# Sequence edits in a nanobody designed against an ABM domain-containing protein

Target, an ABM domain-containing protein from unclassified Paracoccaceae: MFATFTDWSMDVPEEGVKTASEIWPEMQAAGALSMRIVKTDDTGARSMTMWPDEETAHRAIHAMRAKGAAKSGGEIIGSAMGTVLAEFD

Starting nanobody, numbered sequentially along the chain: QVQLQESGGGLVQAGGSLRLSCAASGSTYSIDLMGWYRQAPGKEREFVAGILWNGKTDYADSVKGRFTISRDNAKNTVYLQMNSLKPEDTAVYYCAVQREGDYRNIRQSVRGADYWGQGTQVTVSS

Structure prediction before any mutation:
């Protein structure tokens, strides 16, 4: 299992939730397993997307980021990614 | 693991042009940042240009208006079109890539790149 992180800057991070709802069906069709969005400050958000594997994520992530930025008007200011080493509940 | 292969270097007279290429190969399909550094003999390595997957660019002041960075995302290849070359542009040019990072500071992100090429020599004679 593989995770991608996207750091966003936007005037109202809560408005990004609507954009996320709109693109989620397309992300899911591209192979995304789940997505969480966290408000990191007054103008910041971080999204985490879970993928079945690295190849699936790499195939989709740039297109999904471009669509999210265009729909929300937000700016992507950073990224991270990695293989999931552990999961605790 | 990413391997970088630069090409296009050589000897050129001042005022001339060269086009550098750098192809990234290996197990990575998405490379967020690609760029170029250069190093002249006895000098520190300096940033030349960088480009994000979405087309955002940054240039060193000394090359703005003369150099153009571009990339082909399908081939994971970055290009540097160098026009109006000066003797001061003489250096080894290094390709650099980063799979992830801080998009607000392209110049600093290229400095901390995950992978570097072996370099290609550019020599500009007067």
């Amino acid at each position: 299992m593989f995770a991608t992180f996207t750091d966003w800057s936007m005037d109202v991070p809560e408005e990004g939730v609507k954009t996320a709802s709109e693109i989620w069906p397309e992300m899911q069709a591209a192979g995304a397993l789940s997505m969480r969005i966290v408000k990191t400050d007054d103008t910041g958000a971080r999204s985490m997307t879970m993928w079945p594997d690295e190849e699936t994520a790499h195939r989709a992530i740039h297109a999904m980021r471009a669509k999210g930025a265009a729909k929300s008007g937000g700016e992507i200011i950073g990224s991270a990614m990695g293989t999931v080493l552990a999961e605790f509940d | 693991q990413v391997q970088l292969q630069e090409s296009g270097g050589g000897l050129v007279q001042a005022g001339g042009s060269l086009r550098l290429s750098c192809a990234a190969s290996g197990s990575t399909y998405s490379i967020d940042l690609m760029g170029w550094y250069r190093q002249a003999p006895g000098k520190e390595r300096e940033f030349v240009a960088g480009i994000l997957w979405n087309g955002k660019t940054d240039y060193a002041d000394s090359v703005k208006g003369r150099f153009t960075i571009s990339r082909d995302n399908a081939k994971n290849t970055v290009y540097l079109q160098m026009n109006s070359l000066k003797p001061e542009d003489t250096a080894v040019y290094y390709c650099a890539v980063q799979r992830e990072g801080d998009y607000r500071n392209i110049r600093q992100s290229v400095r901390g790149a995950d992978y570097w090429g072996q370099g290609t020599q550019v020599t500009v004679s007067s």

All structures and changes in binding described here are computed, not measured.

Design 1. Against the starting sequence, Y29D and R104S are predicted to leave a much poorer binder. In the parent sequence, Y29 in CDR1 rests against target H58, and R104 in CDR3 against target I77. The variant has no reliable placement, perhaps because shorter, polar side chains cover less of these surfaces. Neither edit is kept.

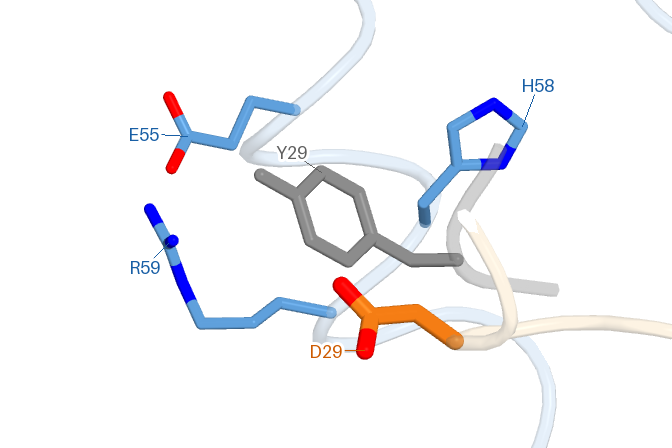
Y29D near target E55, H58 and R59, with the old side chain gray, the new one orange and target residues blue. Here and below, any dashes link polar atoms that lie close in one sampled model; a bond that most other predictions lack is treated as absent in the text.

Design 2. For the N54Y and G112N variant, the computed result is a gain in binding over the parent sequence. Neither N54 in CDR2 nor G112 in CDR3 makes a lasting contact beforehand. Y54 now grazes target I76, while N112 stays unengaged. An aromatic ring suits a nonpolar neighbor, but so light a touch does not fully explain the gain. Both edits are carried forward.

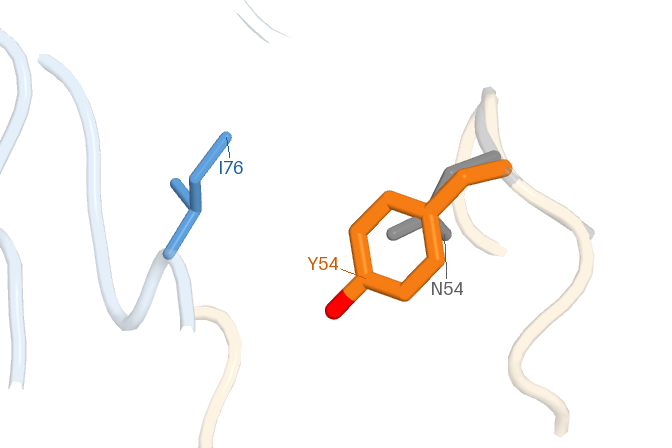
N54Y with target I76.

Design 3. Carrying S30Y and E100W, the binder forms a predicted interaction far weaker than that of the parent sequence. S30 in CDR1 had hydrogen-bonded to target H58 and nestled against H62. E100 in CDR3 had lain along target A80 and M81, bonding to the M81 backbone. Large rings may not fit these close polar sites, and no dependable complex emerges. Both edits are dropped.

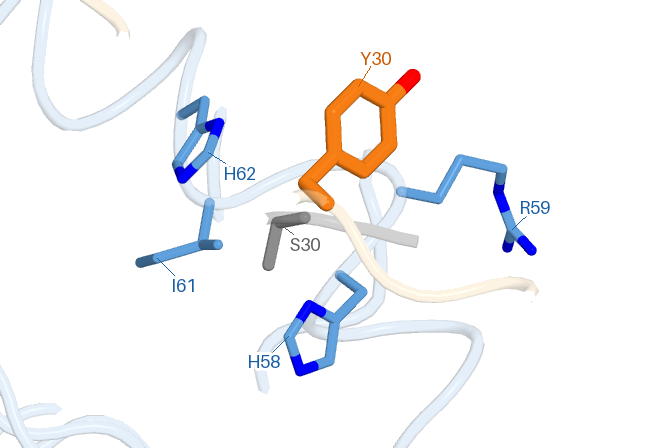
S30Y with target H58, R59, I61 and H62.

Design 4. Once S30Q and Y103R are in place, the binder is expected to hold the target much more loosely. The parent's Y103, in CDR3, lies along the target strand from I76 to S79 and pairs with the I77 backbone. Arginine would bring positive charge near target R65, while glutamine may crowd the serine's site by target H58. The binding mode becomes uncertain, and the parent sequence stands.

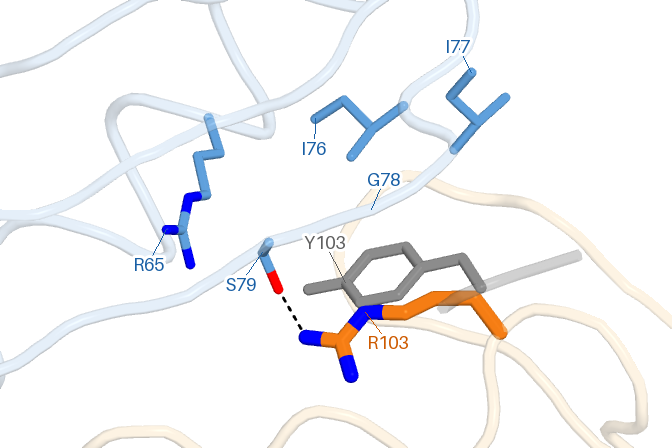
Y103R with target R65 and I76 to S79.

Design 5. According to the prediction, W53H and G101S make the binder about as good as before at holding the target. W53 in CDR2 covers target H62, R65 and A66; the smaller H53 meets H62 and A63 and hydrogen-bonds to the H62 backbone. In CDR3, the backbone bonds from G101 to target S79 give way to a faint touch from S101. Binder S30 and D32 also rearrange their contacts. Gains and losses may cancel, and the edits are not retained.

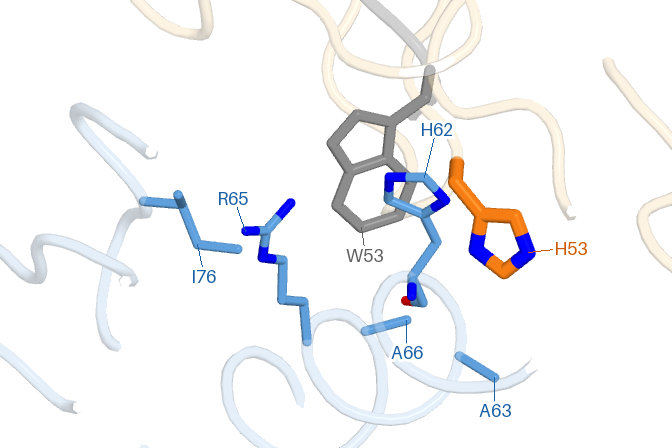
W53H with target H62, A63, R65, A66 and I76.

Design 6. Against the parent sequence, R99S and R104P are predicted to leave a far poorer binder. The edits remove the salt bridge from R99, in CDR3, to target E54, and the arginine lying against target I77. Proline may also constrain the loop. With no credible docking geometry, the effects cannot be separated, and both edits are discarded.

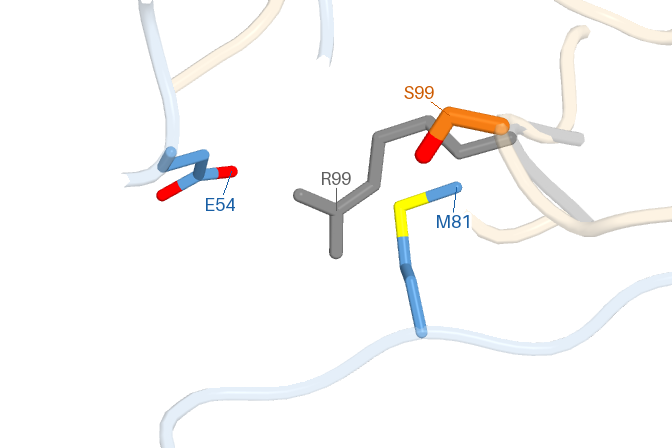
R99S with target E54 and M81, the variant overlaid on the earlier design's pose.

Design 7. For the R99F and R104Q variant, the modelled result is a large gain in binding over the parent sequence. F99 gives up the salt bridge to target E54, but its backbone hydrogen-bonds to target H62. Q104 preserves the contact with target I77. In CDR1, Y29 now reaches target E54 and S30 bonds to the H58 backbone, while D32 loses its bond to H62. The phenylalanine ring has no evident target partner, so the gain may come from a reseating of the loops. Both edits join the parent sequence.

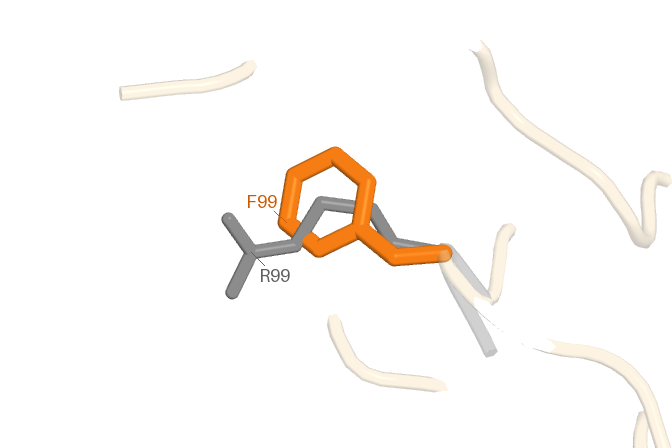
R99F, with the old binder overlaid on the new pose and no target residue close enough to draw.

Design 8. Carrying T28I and S30Q, the binder forms a computed interaction much weaker than that of the parent sequence. T28 in CDR1 brushes target E55 and R59, whereas I28 makes no lasting contact. Q30 still bonds to target H58 and H62, but loses the serine's bonds to the H58 backbone. Binder D32 gains hydrogen bonds, yet W53 leaves target A63 and Y54 leaves target A66. The longer glutamine may shift the binder on the helix. Neither edit is kept.

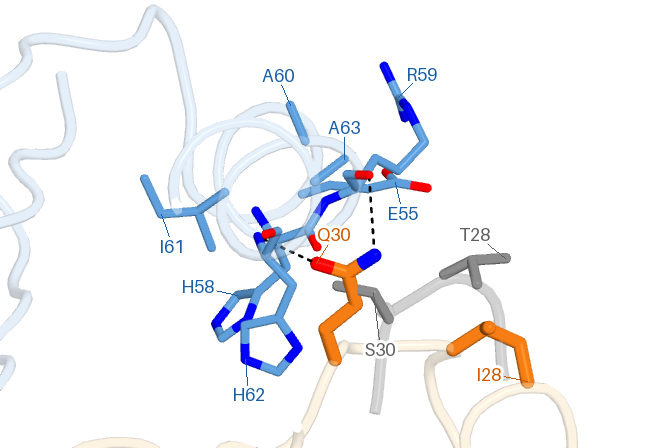
S30Q and T28I with target E55 and H58 to A63.

Design 9. Once Y103F and Q104Y are introduced, the binder is predicted to bind far more loosely. The parent's Y103 now hydrogen-bonds to target R65 while lying against I76, I77 and S79. Phenylalanine lacks the hydroxyl that probably makes this bond, and Y104 adds bulk where glutamine met target I77. The variant cannot be placed with confidence and is set aside.

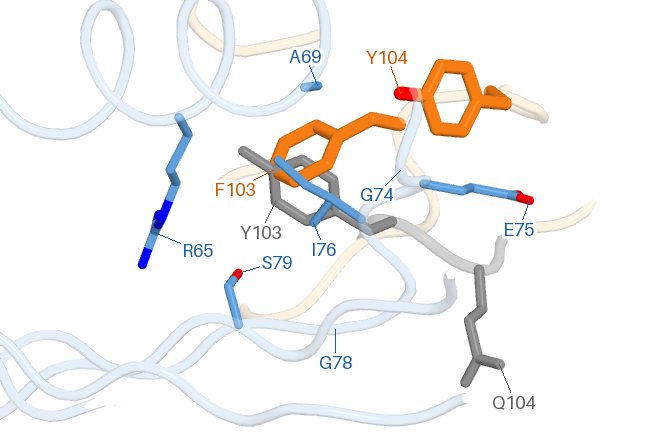
Y103F and Q104Y with target R65, A69, E75, I76, G78 and S79.

Design 10. According to the prediction, Y54H and Y103W make the binder much worse at holding the target. Y54 by now spans target A66, A69 and I76, but H54 reaches only A66. W103 retains only target I76, losing the R65 bond and the rest of the strand. Binder S30 gains a backbone bond to target H62, while W53 loses target A66. Neither new ring appears to fill its site as tyrosine does, and the parent sequence stays.

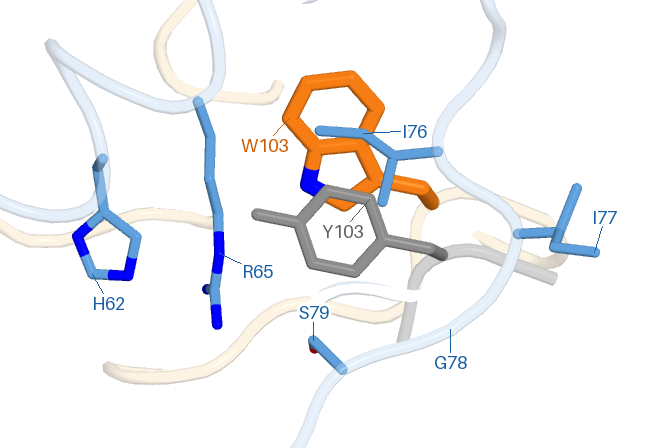
Y103W with target H62, R65 and I76 to S79.

Design 11. Against the parent sequence, Y54H and G101R are expected to leave a much poorer binder. Histidine again replaces the tyrosine covering target A66, A69 and I76, and a long, charged side chain replaces the glycine skimming target S79. Lost nonpolar contact or crowding could be responsible, but no trustworthy complex is available to tell. Both edits are dropped.

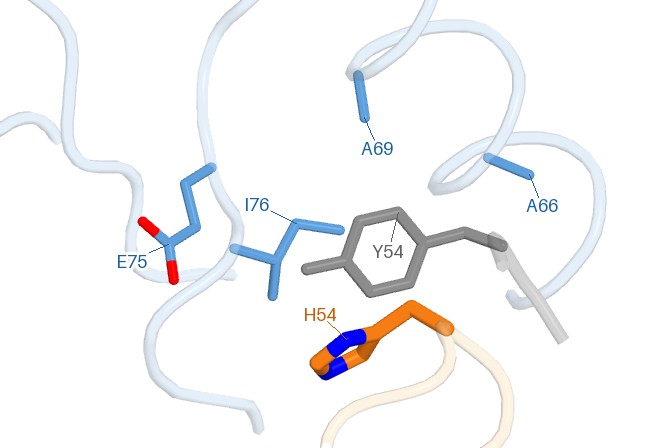
Y54H with target A66, A69, E75 and I76.

Design 12. For the Y29W and W53S variant, the computed result is approximate parity with the parent sequence in binding. Like the tyrosine, W29 lies against target E54 and H58, and its contact with target E55 becomes a hydrogen bond. S53 only grazes target H62 and A66, where tryptophan covered H62, A63 and A66. Either the edits offset each other or both positions are tolerant. They are not carried forward.

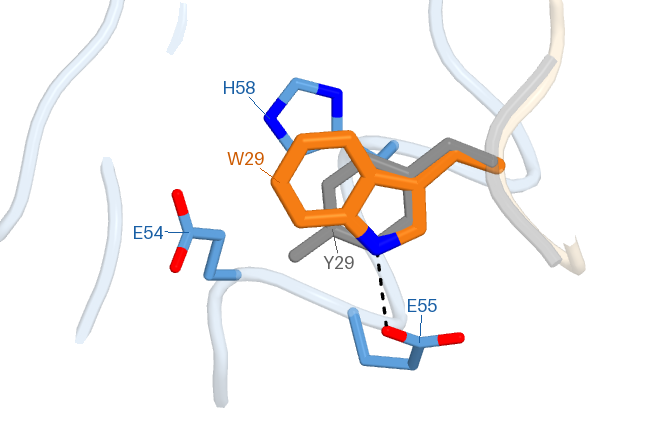
Y29W with target E54, E55 and H58.

Design 13. Carrying W53F and Q108R, the binder forms a predicted interaction stronger than that of the parent sequence. F53 covers the same target H62, A63 and A66 as tryptophan, and position 108 in CDR3 has no persistent contact before or after. Binder Y54 gains a hydrogen bond to the target I76 backbone, while Q104 stops resting against target I77. The smaller ring may let its neighbor settle, although R108 could contribute indirectly. Both edits are kept.

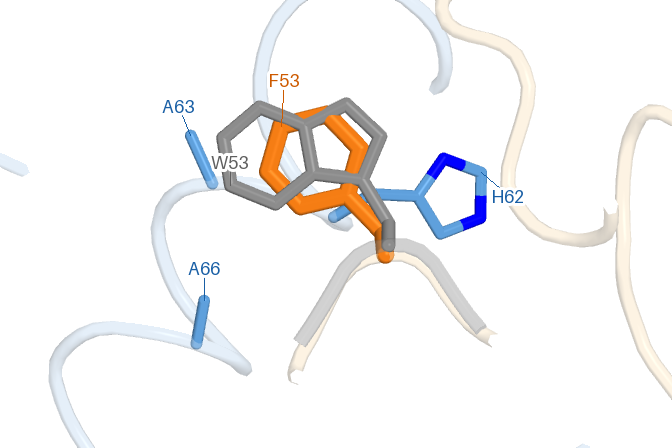
W53F with target H62, A63 and A66.

Design 14. Once F53I and Y103E are in place, the binder is expected to bind much more loosely. Isoleucine removes the flat ring over target H62, A63 and A66. Glutamate could in principle pair with target R65, but is ill suited to replace the tyrosine along I76 to S79. No convincing arrangement is found, and the parent sequence is retained.

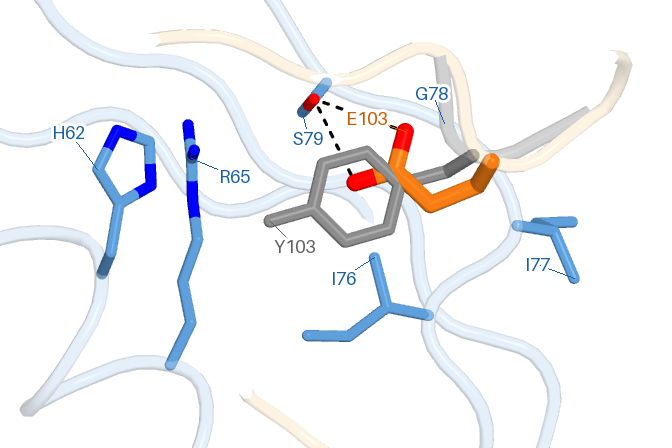
Y103E with target H62, R65 and I76 to S79.

Design 15. According to the prediction, Q98R and F99R make the binder worse at holding the target. Position 98 in CDR3 remains unengaged. R99 keeps the backbone bond to target H62, restores the salt bridge to target E54 and touches H58, but binder Y29 loses its contact with E54. The salt bridge may not repay that loss, or the adjacent arginines may disturb the loop. Neither edit is retained.

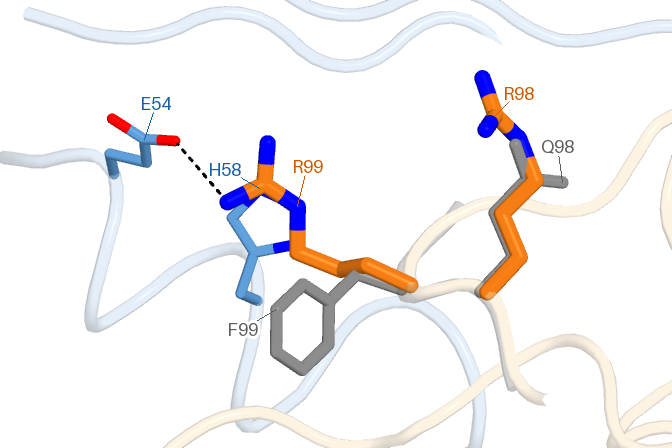
F99R and Q98R with target E54 and H58.

Design 16. Against the parent sequence, D32N and Y54R are predicted to leave a far poorer binder. D32 in CDR1 sits against target H62, and asparagine removes its negative charge. Arginine puts a positive charge where Y54 covers nonpolar target A66, A69 and I76. Either change could be unfavorable near target R65. The binder's position is unresolved, and both edits are discarded.

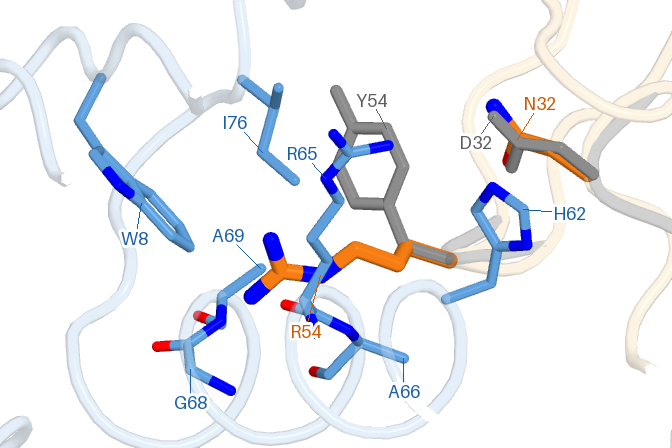
Y54R and D32N with target H62, R65, A66, A69 and I76, the variant overlaid on the earlier design's pose.

Design 17. For the S30D and D32F variant, the modelled result is a large loss of binding relative to the parent sequence. S30 had bonded to the target H58 backbone and to H62, with D32 alongside H62. A charge at the first site and a bulky ring at the second plausibly disrupt this close fit. No reliable complex results, and the parent sequence stands.

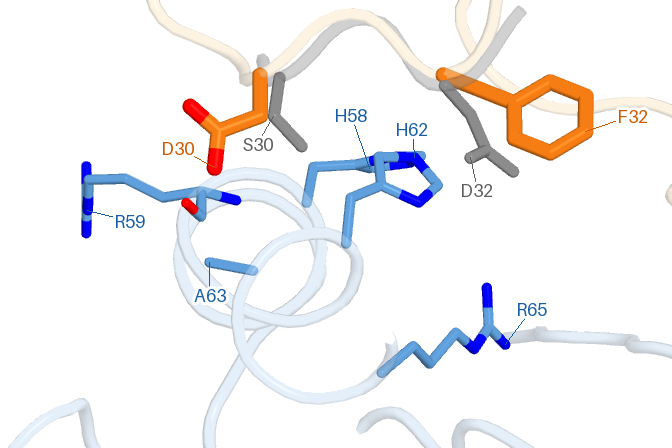
S30D and D32F with target H58, R59, H62, A63 and R65.

Design 18. Carrying Y54P and Y103F, the binder forms a computed interaction far weaker than that of the parent sequence. Proline is unlikely to span target A66, A69 and I76 as Y54 does, and may distort CDR2. F103 again lacks a hydroxyl for target R65. The binding geometry is left uncertain, and neither edit is kept.

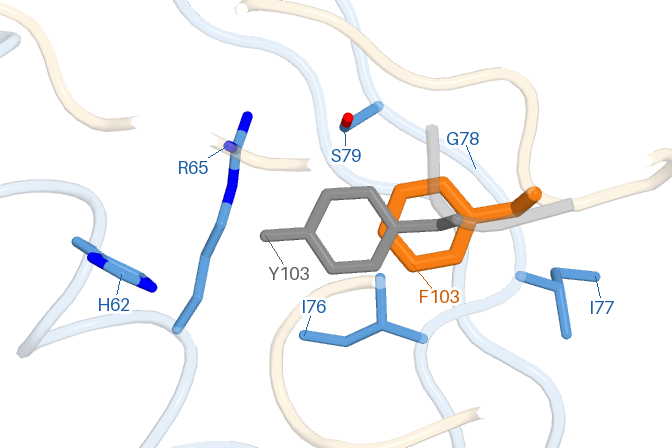
Y103F with target H62, R65 and I76 to S79.

The best sequence is design 13, which carries W53F, N54Y, R99F, R104Q, Q108R and G112N. It has a confidently modelled interface and is predicted to bind far better than the starting nanobody.

Final sequence: QVQLQESGGGLVQAGGSLRLSCAASGSTYSIDLMGWYRQAPGKEREFVAGILFYGKTDYADSVKGRFTISRDNAKNTVYLQMNSLKPEDTAVYYCAVQFEGDYQNIRRSVRNADYWGQGTQVTVSS

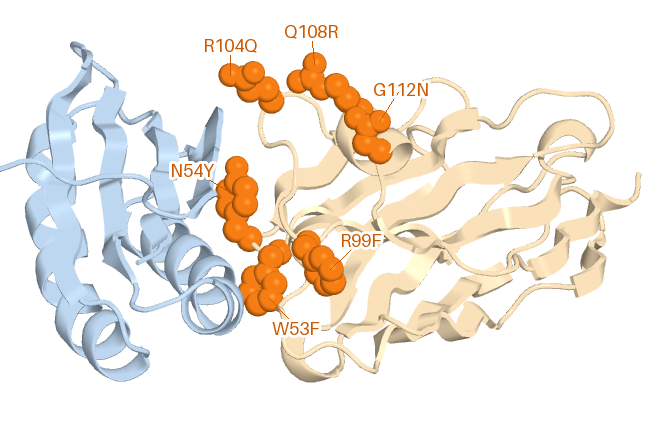
The final complex, with the target pale blue, the binder pale orange and side chains that differ from the start as orange spheres.

The predictions favor a binder that spans the target's helix from E54 to A69 and its strand from E75 to M81. Along the helix, they favor aromatic residues at binder 29, against target E54, E55 and H58, and at binder 53, over H62, A63 and A66, although position 53 tolerates some variation. Between these, a small serine at binder 30 hydrogen-bonds to target H58 and H62, with D32 alongside. Tyrosines at binder 54 and 103 link helix to strand: the first covers target A66, A69 and I76, and the second lies along I76 to S79 and bonds to R65. Binder K56 and E100 supply complementary charges for target E75 and R65, while the F99 backbone bonds to target H62 and Q104 to the target I77 backbone.

The predictions disfavor larger or charged residues at binder 30 and the replacement of D32 or either linking tyrosine, and they give no reason to preserve a salt bridge from binder 99 to target E54. Because every design changes two positions, these preferences are inferences, and none rests on an isolated edit.